Target, a MafI family immunity protein: MYISEVKAELLRLLADSPIASPDVIELVREFVHVGEEGLAFDTLCSSIHEDDLPISRSFYERLVAIAPEVGMEESLDGLEELVREH
Starting binder, a nanobody: QVQLVESGGGLVQPGGSLRLSCAASGFISSNNMMGWYRQAPGKQRELVARFINEDYGIYADSVKGRFTISGDNAKNTVYLQMNSLKPEDTAVYYCNALENSTPYGTVIGNYWGQGTQVTVSS

Predicted starting complex, target first:
Amino acid sequence: MYISEVKAELLRLLADSPIASPDVIELVREFVHVGEEGLAFDTLCSSIHEDDLPISRSFYERLVAIAPEVGMEESLDGLEELVREH
Amino acid sequence: QVQLVESGGGLVQPGGSLRLSCAASGFISSNNMMGWYRQAPGKQRELVARFINEDYGIYADSVKGRFTISGDNAKNTVYLQMNSLKPEDTAVYYCNALENSTPYGTVIGNYWGQGTQVTVSS
């Protein structure tokens, strides 16, 4: 996957996420903009996990797919437990 | 209660230099990221630089190679060395501190200074 596709998918994941905090949203966007895709992904995942935000199975699978592309598979820890079937 | 105290703004000619400082007072955890934003009249506030650690800062493209962010997270202080200043750098510069739950975790605090004016004019 090309870096431009990784950046675009991160921004789509952010937009599709249950994250409501403007501060988190802007920090993730800031990281993507400056080429820190790993930090962006880690912040996105950590926010979901720490706030116990429910996610869909398909959203989780998108996180799993991009994690190796940004080198941050450990950011997924604990997220599968937040998957809801609706 | 966290307060950010800014200093170092002023009037300077094109090509000049200024050094901004910002210190956080009150309790803030060591899991924080301090940085600088700026806002010119009629424009949106924009990131200038963010201090990640002693070896790494991030910068807006418009200031790369001219501005250097530095600081010490343990002292909750950040500095912005601004060299080769241009008229388009004229703005109010705001110190910002994001307090994170863990390193790069979710944001649990967001603090802003009152701003310091930087004017670059011949």
């Amino acid at each position: 996957m090309y870096i431009s596709e990784v950046k675009a998918e991160l921004l789509r994941l952010l937009a599709d996420s249950p994250i409501a905090s403007p501060d988190v949203i802007e920090l993730v966007r800031e990281f993507v903009h400056v080429g820190e895709e790993g930090l962006a992904f880690d912040t996105l995942c950590s926010s979901i996990h720490e706030d116990d935000l429910p996610i869909s199975r398909s959203f989780y699978e998108r996180l799993v797919a991009i994690a190796p592309e940004v080198g941050m598979e450990e950011s997924l820890d604990g997220l599968e437990e937040l998957v809801r079937e609706h | 209660q966290v307060q950010l105290v800014e200093s170092g703004g002023g009037l300077v000619q094109p090509g000049g230099s200024l050094r901004l400082s910002c210190a956080a007072s009150g309790f803030i955890s060591s899991n924080n990221m301090m940085g600088w934003y700026r806002q010119a009249p009629g424009k949106q506030r924009e990131l200038v630089a963010r201090f990640i650690n002693e070896d790494y800062g991030i910068y807006a493209d418009s200031v790369k190679g001219r501005f250097t962010i530095s600081g010490d997270n343990a002292k909750n202080t950040v500095y912005l060395q601004m060299n080769s200043l241009k008229p388009e750098d004229t703005a109010v510069y705001y110190c910002n501190a994001l307090e994170n739950s863990t390193p790069y975790g979710t944001v649990i605090g967001n603090y802003w200074g009152q701003g310091t004016q930087v004017t670059v004019s011949s």

MafI proteins are immunity proteins, which protect bacteria from a matching toxin. Every structure and outcome described here was computed, not measured in a laboratory. Residues are numbered sequentially along each chain, not by an antibody scheme.

The site on the target was mostly helical. It combined a greasy strip (L27, F31, V34 and L39) with many acids (D23, E26, E30, E36, D42 and E50) and a polar patch at T43, S46 and S47. In the starting binder, CDR1 and CDR2 faced the strip and the acids E30 and E36, while the long CDR3 ran from L27 to E50. This binder was the first template; a variant replaced it only when predicted to bind better.

The first variant carried L98W in CDR3. In the template, L98 packed against the target's L27. In this model, the substitution appeared to leave the binder no better or worse at binding the target, so the template stayed. W98 reached D23 and E26 as well as L27, and the binder's V107 also gained contact with L27. Elsewhere, I58 lost F31 and T106 lost its backbone hydrogen bond to E50, which may have offset the gains.

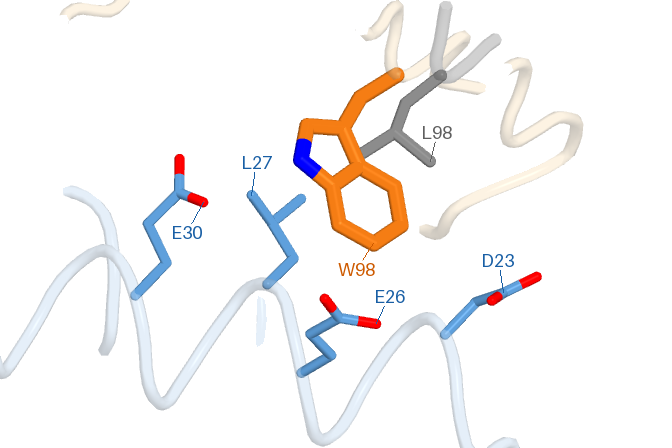
Close-up of L98W, with the old side chain in gray, the new one in orange and the target's D23, E26, L27 and E30 in blue. The close-ups each come from a single predicted structure, whose polar contacts are dashed; the description keeps to bonds found in a majority of the models.

The next variant paired Y56F in CDR2 with S101T in CDR3. Y56 had packed on E36 and hydrogen-bonded to it; S101 had hydrogen-bonded to E50. Of the two, the template was the predicted better binder, and it was kept. The model did not settle the contacts of either new residue. Phenylalanine lacks tyrosine's hydroxyl, so a lost hydrogen bond to E36 may have contributed, but the two substitutions were not tested apart.

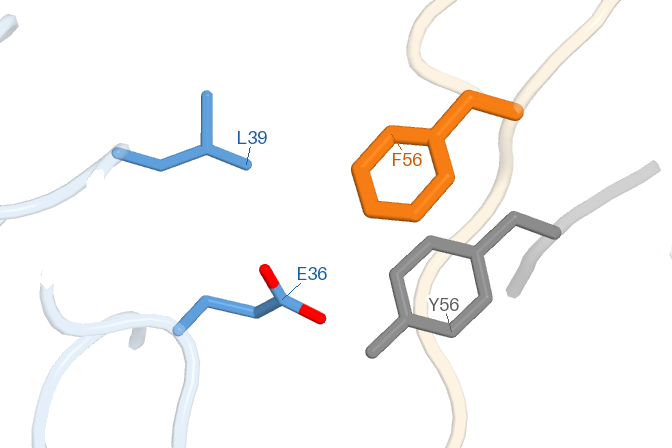
Close-up of Y56F, with the target's E36 and L39.

Two CDR2 substitutions followed together, R50G and I58T. R50 had formed a salt bridge with E30, and I58 had packed on F31, V34 and E36. Engineered into the template, the pair was predicted to loosen binding to the target severely, and it was dropped. No reliable contacts emerged for G50 or T58. Glycine has no charge to offer E30, which probably accounted for part of the loss; the share due to I58T is unknown.

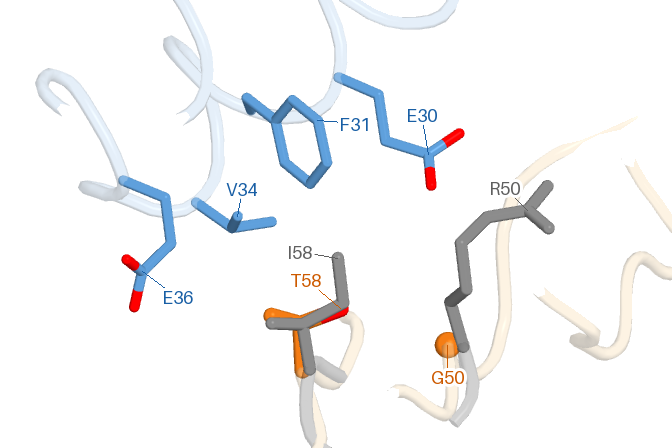
Close-up of R50G and I58T, laid onto the earlier design's pose, with the target's E30, F31, V34 and E36.

In CDR3, T106S was then combined with N110I. T106 had hydrogen-bonded to S47, packed on S47 and E50, and made a backbone hydrogen bond to E50. N110 had packed on D23 and hydrogen-bonded to it. Relative to the template, the variant was predicted to bind worse, and the template stood. The new contacts were left unresolved. Isoleucine's side chain cannot hydrogen-bond to D23, a plausible cause, though T106S may have mattered too.

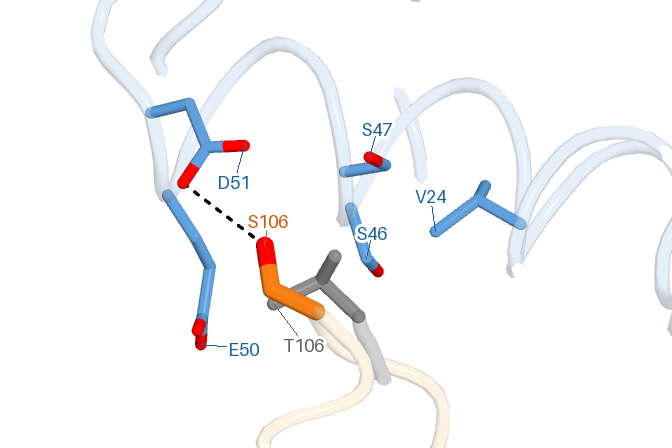
Close-up of T106S, with the target's V24, S46, S47, E50 and D51.

Position 98 was revisited with L98F alone; the template's L98 still packed only on L27. Basically, the substitution pushed predicted binding upward, and the variant became the new template. F98 packed on D23, E26 and L27, the same three residues W98 had reached. V107 again gained L27, but this time N110 also gained a hydrogen bond to E26, and the losses seen with tryptophan did not appear. That may be why the smaller aromatic ring did better.

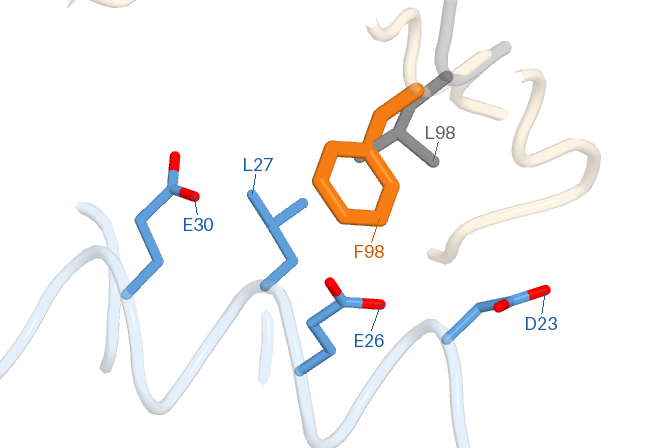
Close-up of L98F, with the target's D23, E26, L27 and E30.

S101E and N110K came next, both in CDR3. S101 had hydrogen-bonded to E50, while N110 had packed on D23 and hydrogen-bonded to D23 and E26. In this model, the pair appeared to leave the binder worse at binding the target, and the template was retained. K110 kept its packing on D23 and formed salt bridges with D23 and E26. E101, however, sat near E50 and D51, where repulsion between like charges probably outweighed any benefit from the lysine.

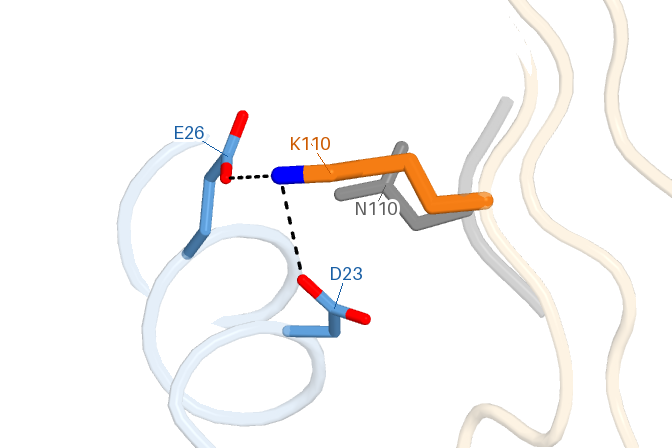
Close-up of N110K, with the target's D23 and E26.

A single substitution, F98E, was tried on the same template, in which F98 packed on D23, E26 and L27. Of the two, the template was the predicted better binder by a wide margin, and it remained in place. The model gave no dependable contacts for E98. With nothing else changed, the loss belonged to this substitution: a negative charge replaced an aromatic ring beside two acids and a leucine, so repulsion and lost packing are both likely.

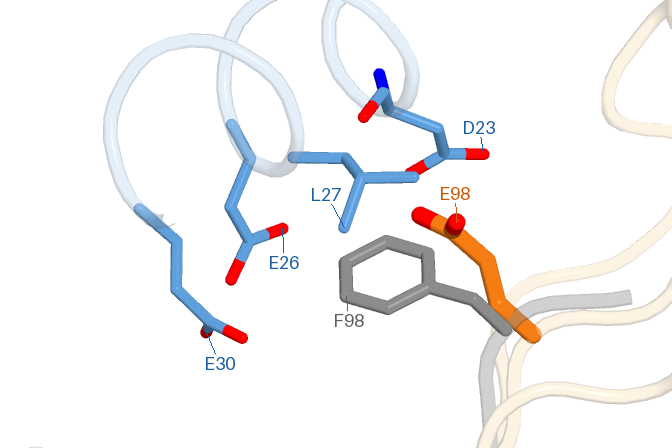
Close-up of F98E, laid onto the earlier design's pose, with the target's D23, E26, L27 and E30.

R50H was next joined to F98N. R50 held the salt bridge with E30, and F98 packed on D23, E26 and L27. Engineered into the template, the two substitutions were predicted to loosen binding to the target greatly, and neither was carried forward. Their contacts could not be assigned with confidence. Asparagine is small and polar, a poor substitute for phenylalanine against L27, but the weaker positive character of histidine may have hurt as well.

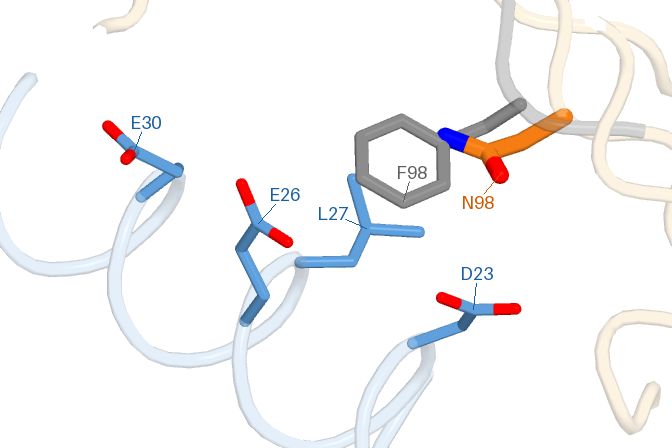
Close-up of F98N, with the target's D23, E26, L27 and E30.

Another CDR3 pair was Y104A with V107R. Y104 had packed on L39 and made a backbone hydrogen bond to T43; V107 had packed on D23, V24 and L27. Relative to the template, the variant was predicted to bind far worse, and it was set aside. Neither new residue could be placed reliably. Alanine is too small to replace tyrosine's packing on L39, which may explain some of the loss, though V107R was never separated from it.

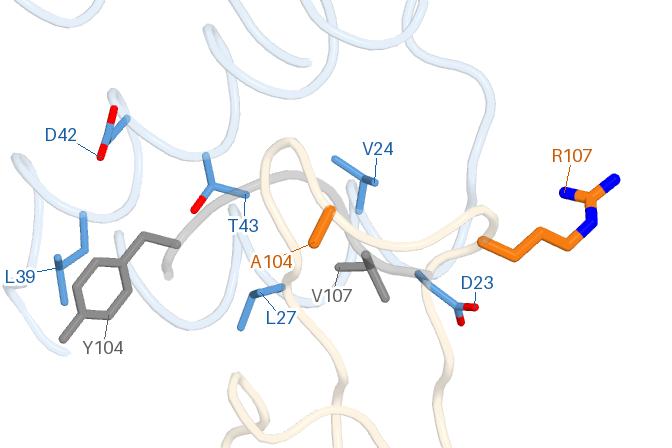
Close-up of Y104A and V107R, laid onto the earlier design's pose, with the target's D23, V24, L27, L39, D42 and T43.

The same two positions then received Y104L and V107T, replacing the same contacts. Basically, the pair pushed predicted binding steeply downward, and the template held. L104 packed on L39 and D42, but the backbone hydrogen bond to T43 was gone. T107 kept only D23, and nearby T106 lost its hydrogen bond to S47 and its packing there. Threonine is more polar than valine, so it was probably less suited to V24 and L27.

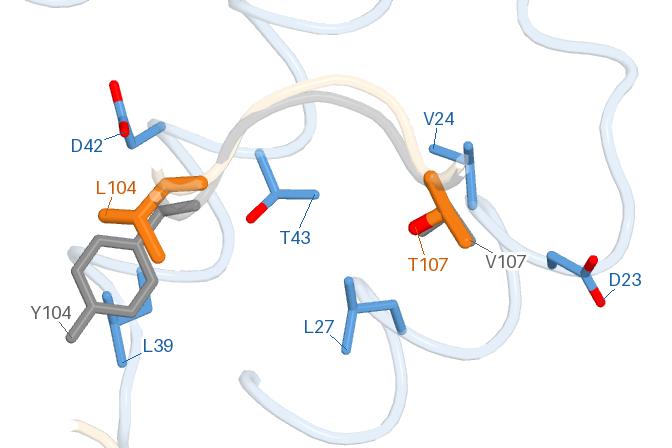
Close-up of Y104L and V107T, with the target's D23, V24, L27, L39, D42 and T43.

M33I in CDR1 was tested with G105R in CDR3. M33 had packed on L27 and F31, whereas G105 only grazed T43, S46 and E50. In this model, the pair appeared to leave the binder much worse at binding the target, so the template did not change. I33 kept L27 but lost F31. R105 made only slight contact with D42, T43 and S46, and Y104 lost L39. Isoleucine's shorter reach may have contributed.

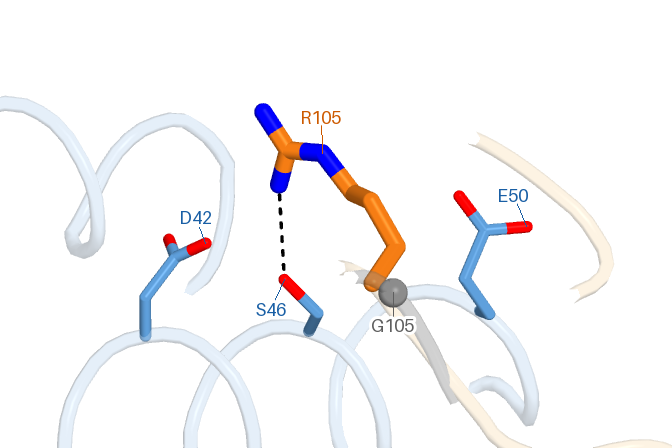
Close-up of G105R, with the target's D42, S46 and E50.

S101E returned, now alongside G105V. S101 still hydrogen-bonded to E50, and G105 still lay lightly against T43, S46 and E50. Of the two, the template was the predicted better binder, again by a wide margin, and it was kept. The modelled contacts of E101 and V105 were too uncertain to read. Placing a second acid near E50 was probably unfavorable, but valine's added bulk could also have been at fault.

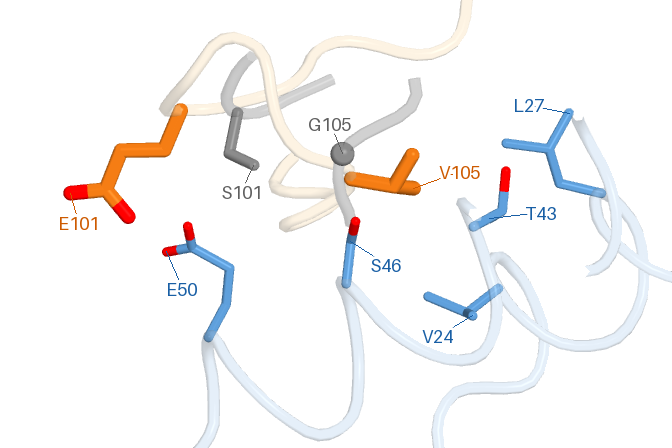
Close-up of S101E and G105V, with the target's V24, L27, T43, S46 and E50.

Y56R was combined with N110K. Y56 had packed on and hydrogen-bonded to E36; N110 had packed on D23 and hydrogen-bonded to D23 and E26. Engineered into the template, the pair was predicted to loosen binding to the target drastically, and it was rejected. Yet R56 formed a salt bridge with E36 and packed on L39, while K110 packed on D23 and paired with both D23 and E26. These contacts look favorable and do not explain the result.

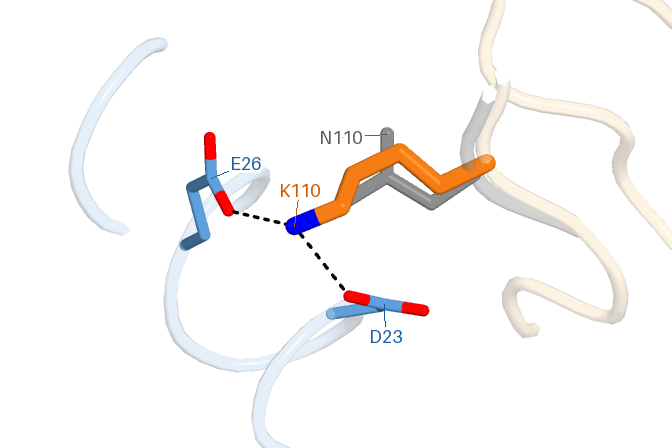
Close-up of N110K, with the target's D23 and E26.

The following variant joined I58H in CDR2 to N100M in CDR3. I58 had packed on F31, V34 and E36, and N100 had merely skimmed L27. Relative to the template, the variant was predicted to bind better, and it became the new template. H58 kept all three contacts and added a hydrogen bond to E30, while M100 packed on L27. Y104 gained a backbone hydrogen bond to S46, though F98 lost D23. Methionine's greasy side chain suits L27, but the gain cannot be divided between the two.

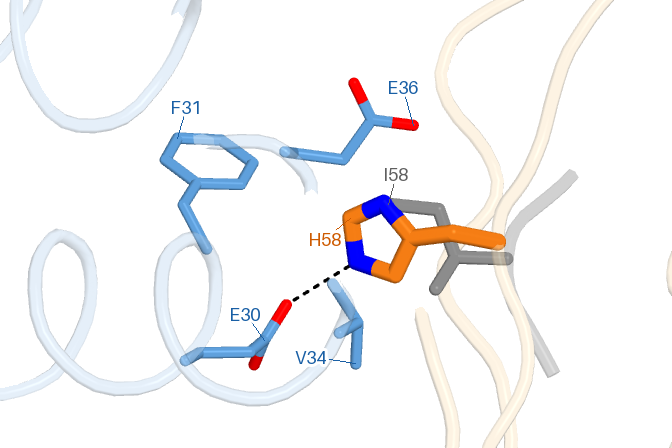
Close-up of I58H, with the target's E30, F31, V34 and E36.

On this template, M33F was paired with Y56K. M33 had packed on L27 and F31, and Y56 had packed on and hydrogen-bonded to E36. Basically, the two substitutions pushed predicted binding upward, and both were carried forward. F33 packed on F31 and L39, and K56 formed a salt bridge with E36. H58 gained a side-chain hydrogen bond to the backbone of V34, and T106 now packed on S46. Lysine's charge probably helped, though R56 had made a similar pairing in a losing variant.

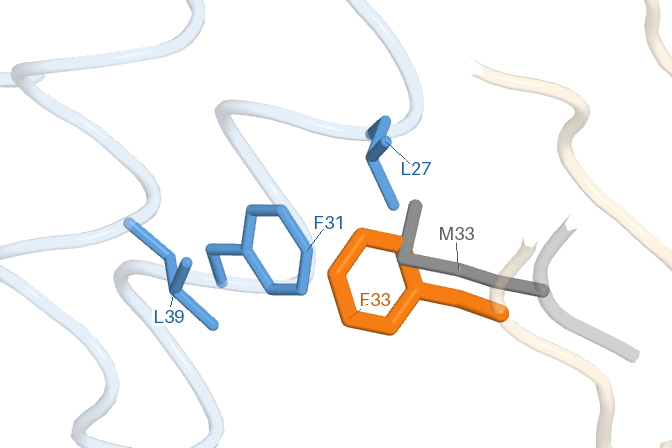
Close-up of M33F, with the target's L27, F31 and L39.

F98L was then combined with N110Q. F98 packed on E26 and L27; N110 packed on D23 and hydrogen-bonded to D23 and E26. In this model, the pair appeared to leave the binder far worse at binding the target, and the template survived. L98 packed on D23 and L27, but Q110 made only marginal contact with D23. R50 and I52 gained some packing, while F33 lost L39, Y37 lost its hydrogen bond to E30 and H58 lost the one to V34. Glutamine's extra length may have suited the two acids poorly.

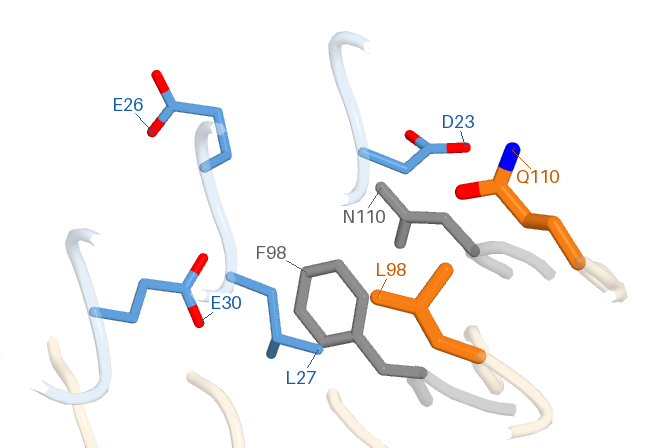
Close-up of F98L and N110Q, with the target's D23, E26, L27 and E30.

The best design overall was therefore the template carrying M33F, Y56K, I58H, L98F and N100M, predicted to bind far better than the starting binder.
Final binder: QVQLVESGGGLVQPGGSLRLSCAASGFISSNNFMGWYRQAPGKQRELVARFINEDKGHYADSVKGRFTISGDNAKNTVYLQMNSLKPEDTAVYYCNAFEMSTPYGTVIGNYWGQGTQVTVSS

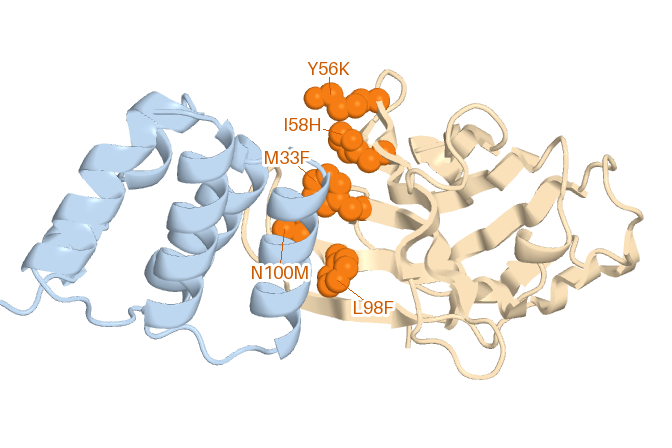
The whole final complex, with the target in pale blue, the binder in pale orange and the side chains that differ from the start as orange spheres.

For this target, the predictions favor a binder that answers acids with positive charge or hydrogen bonds and covers the greasy strip with well-fitted hydrophobic groups. Position 98 gave the clearest lesson: phenylalanine beat leucine when changed alone, tryptophan brought no gain, and glutamate was very costly. Phenylalanine at 33 and methionine at 100 appeared in improved pairs, facing F31 and L39, and L27, respectively.

Arginine at 50 is worth keeping opposite E30, since glycine and histidine both appeared in losing pairs. Lysine at 56 and histidine at 58 are favored near E36, though neither was tested alone. At 110, asparagine served D23 and E26 better than the pairs containing isoleucine, lysine or glutamine, so added charge there was no guaranteed gain. The predictions also favor keeping serine at 101, tyrosine at 104, glycine at 105, threonine at 106 and valine at 107, with the caution that all their replacements were tested in pairs. Above all, they advise against placing acidic side chains near the target's own acids.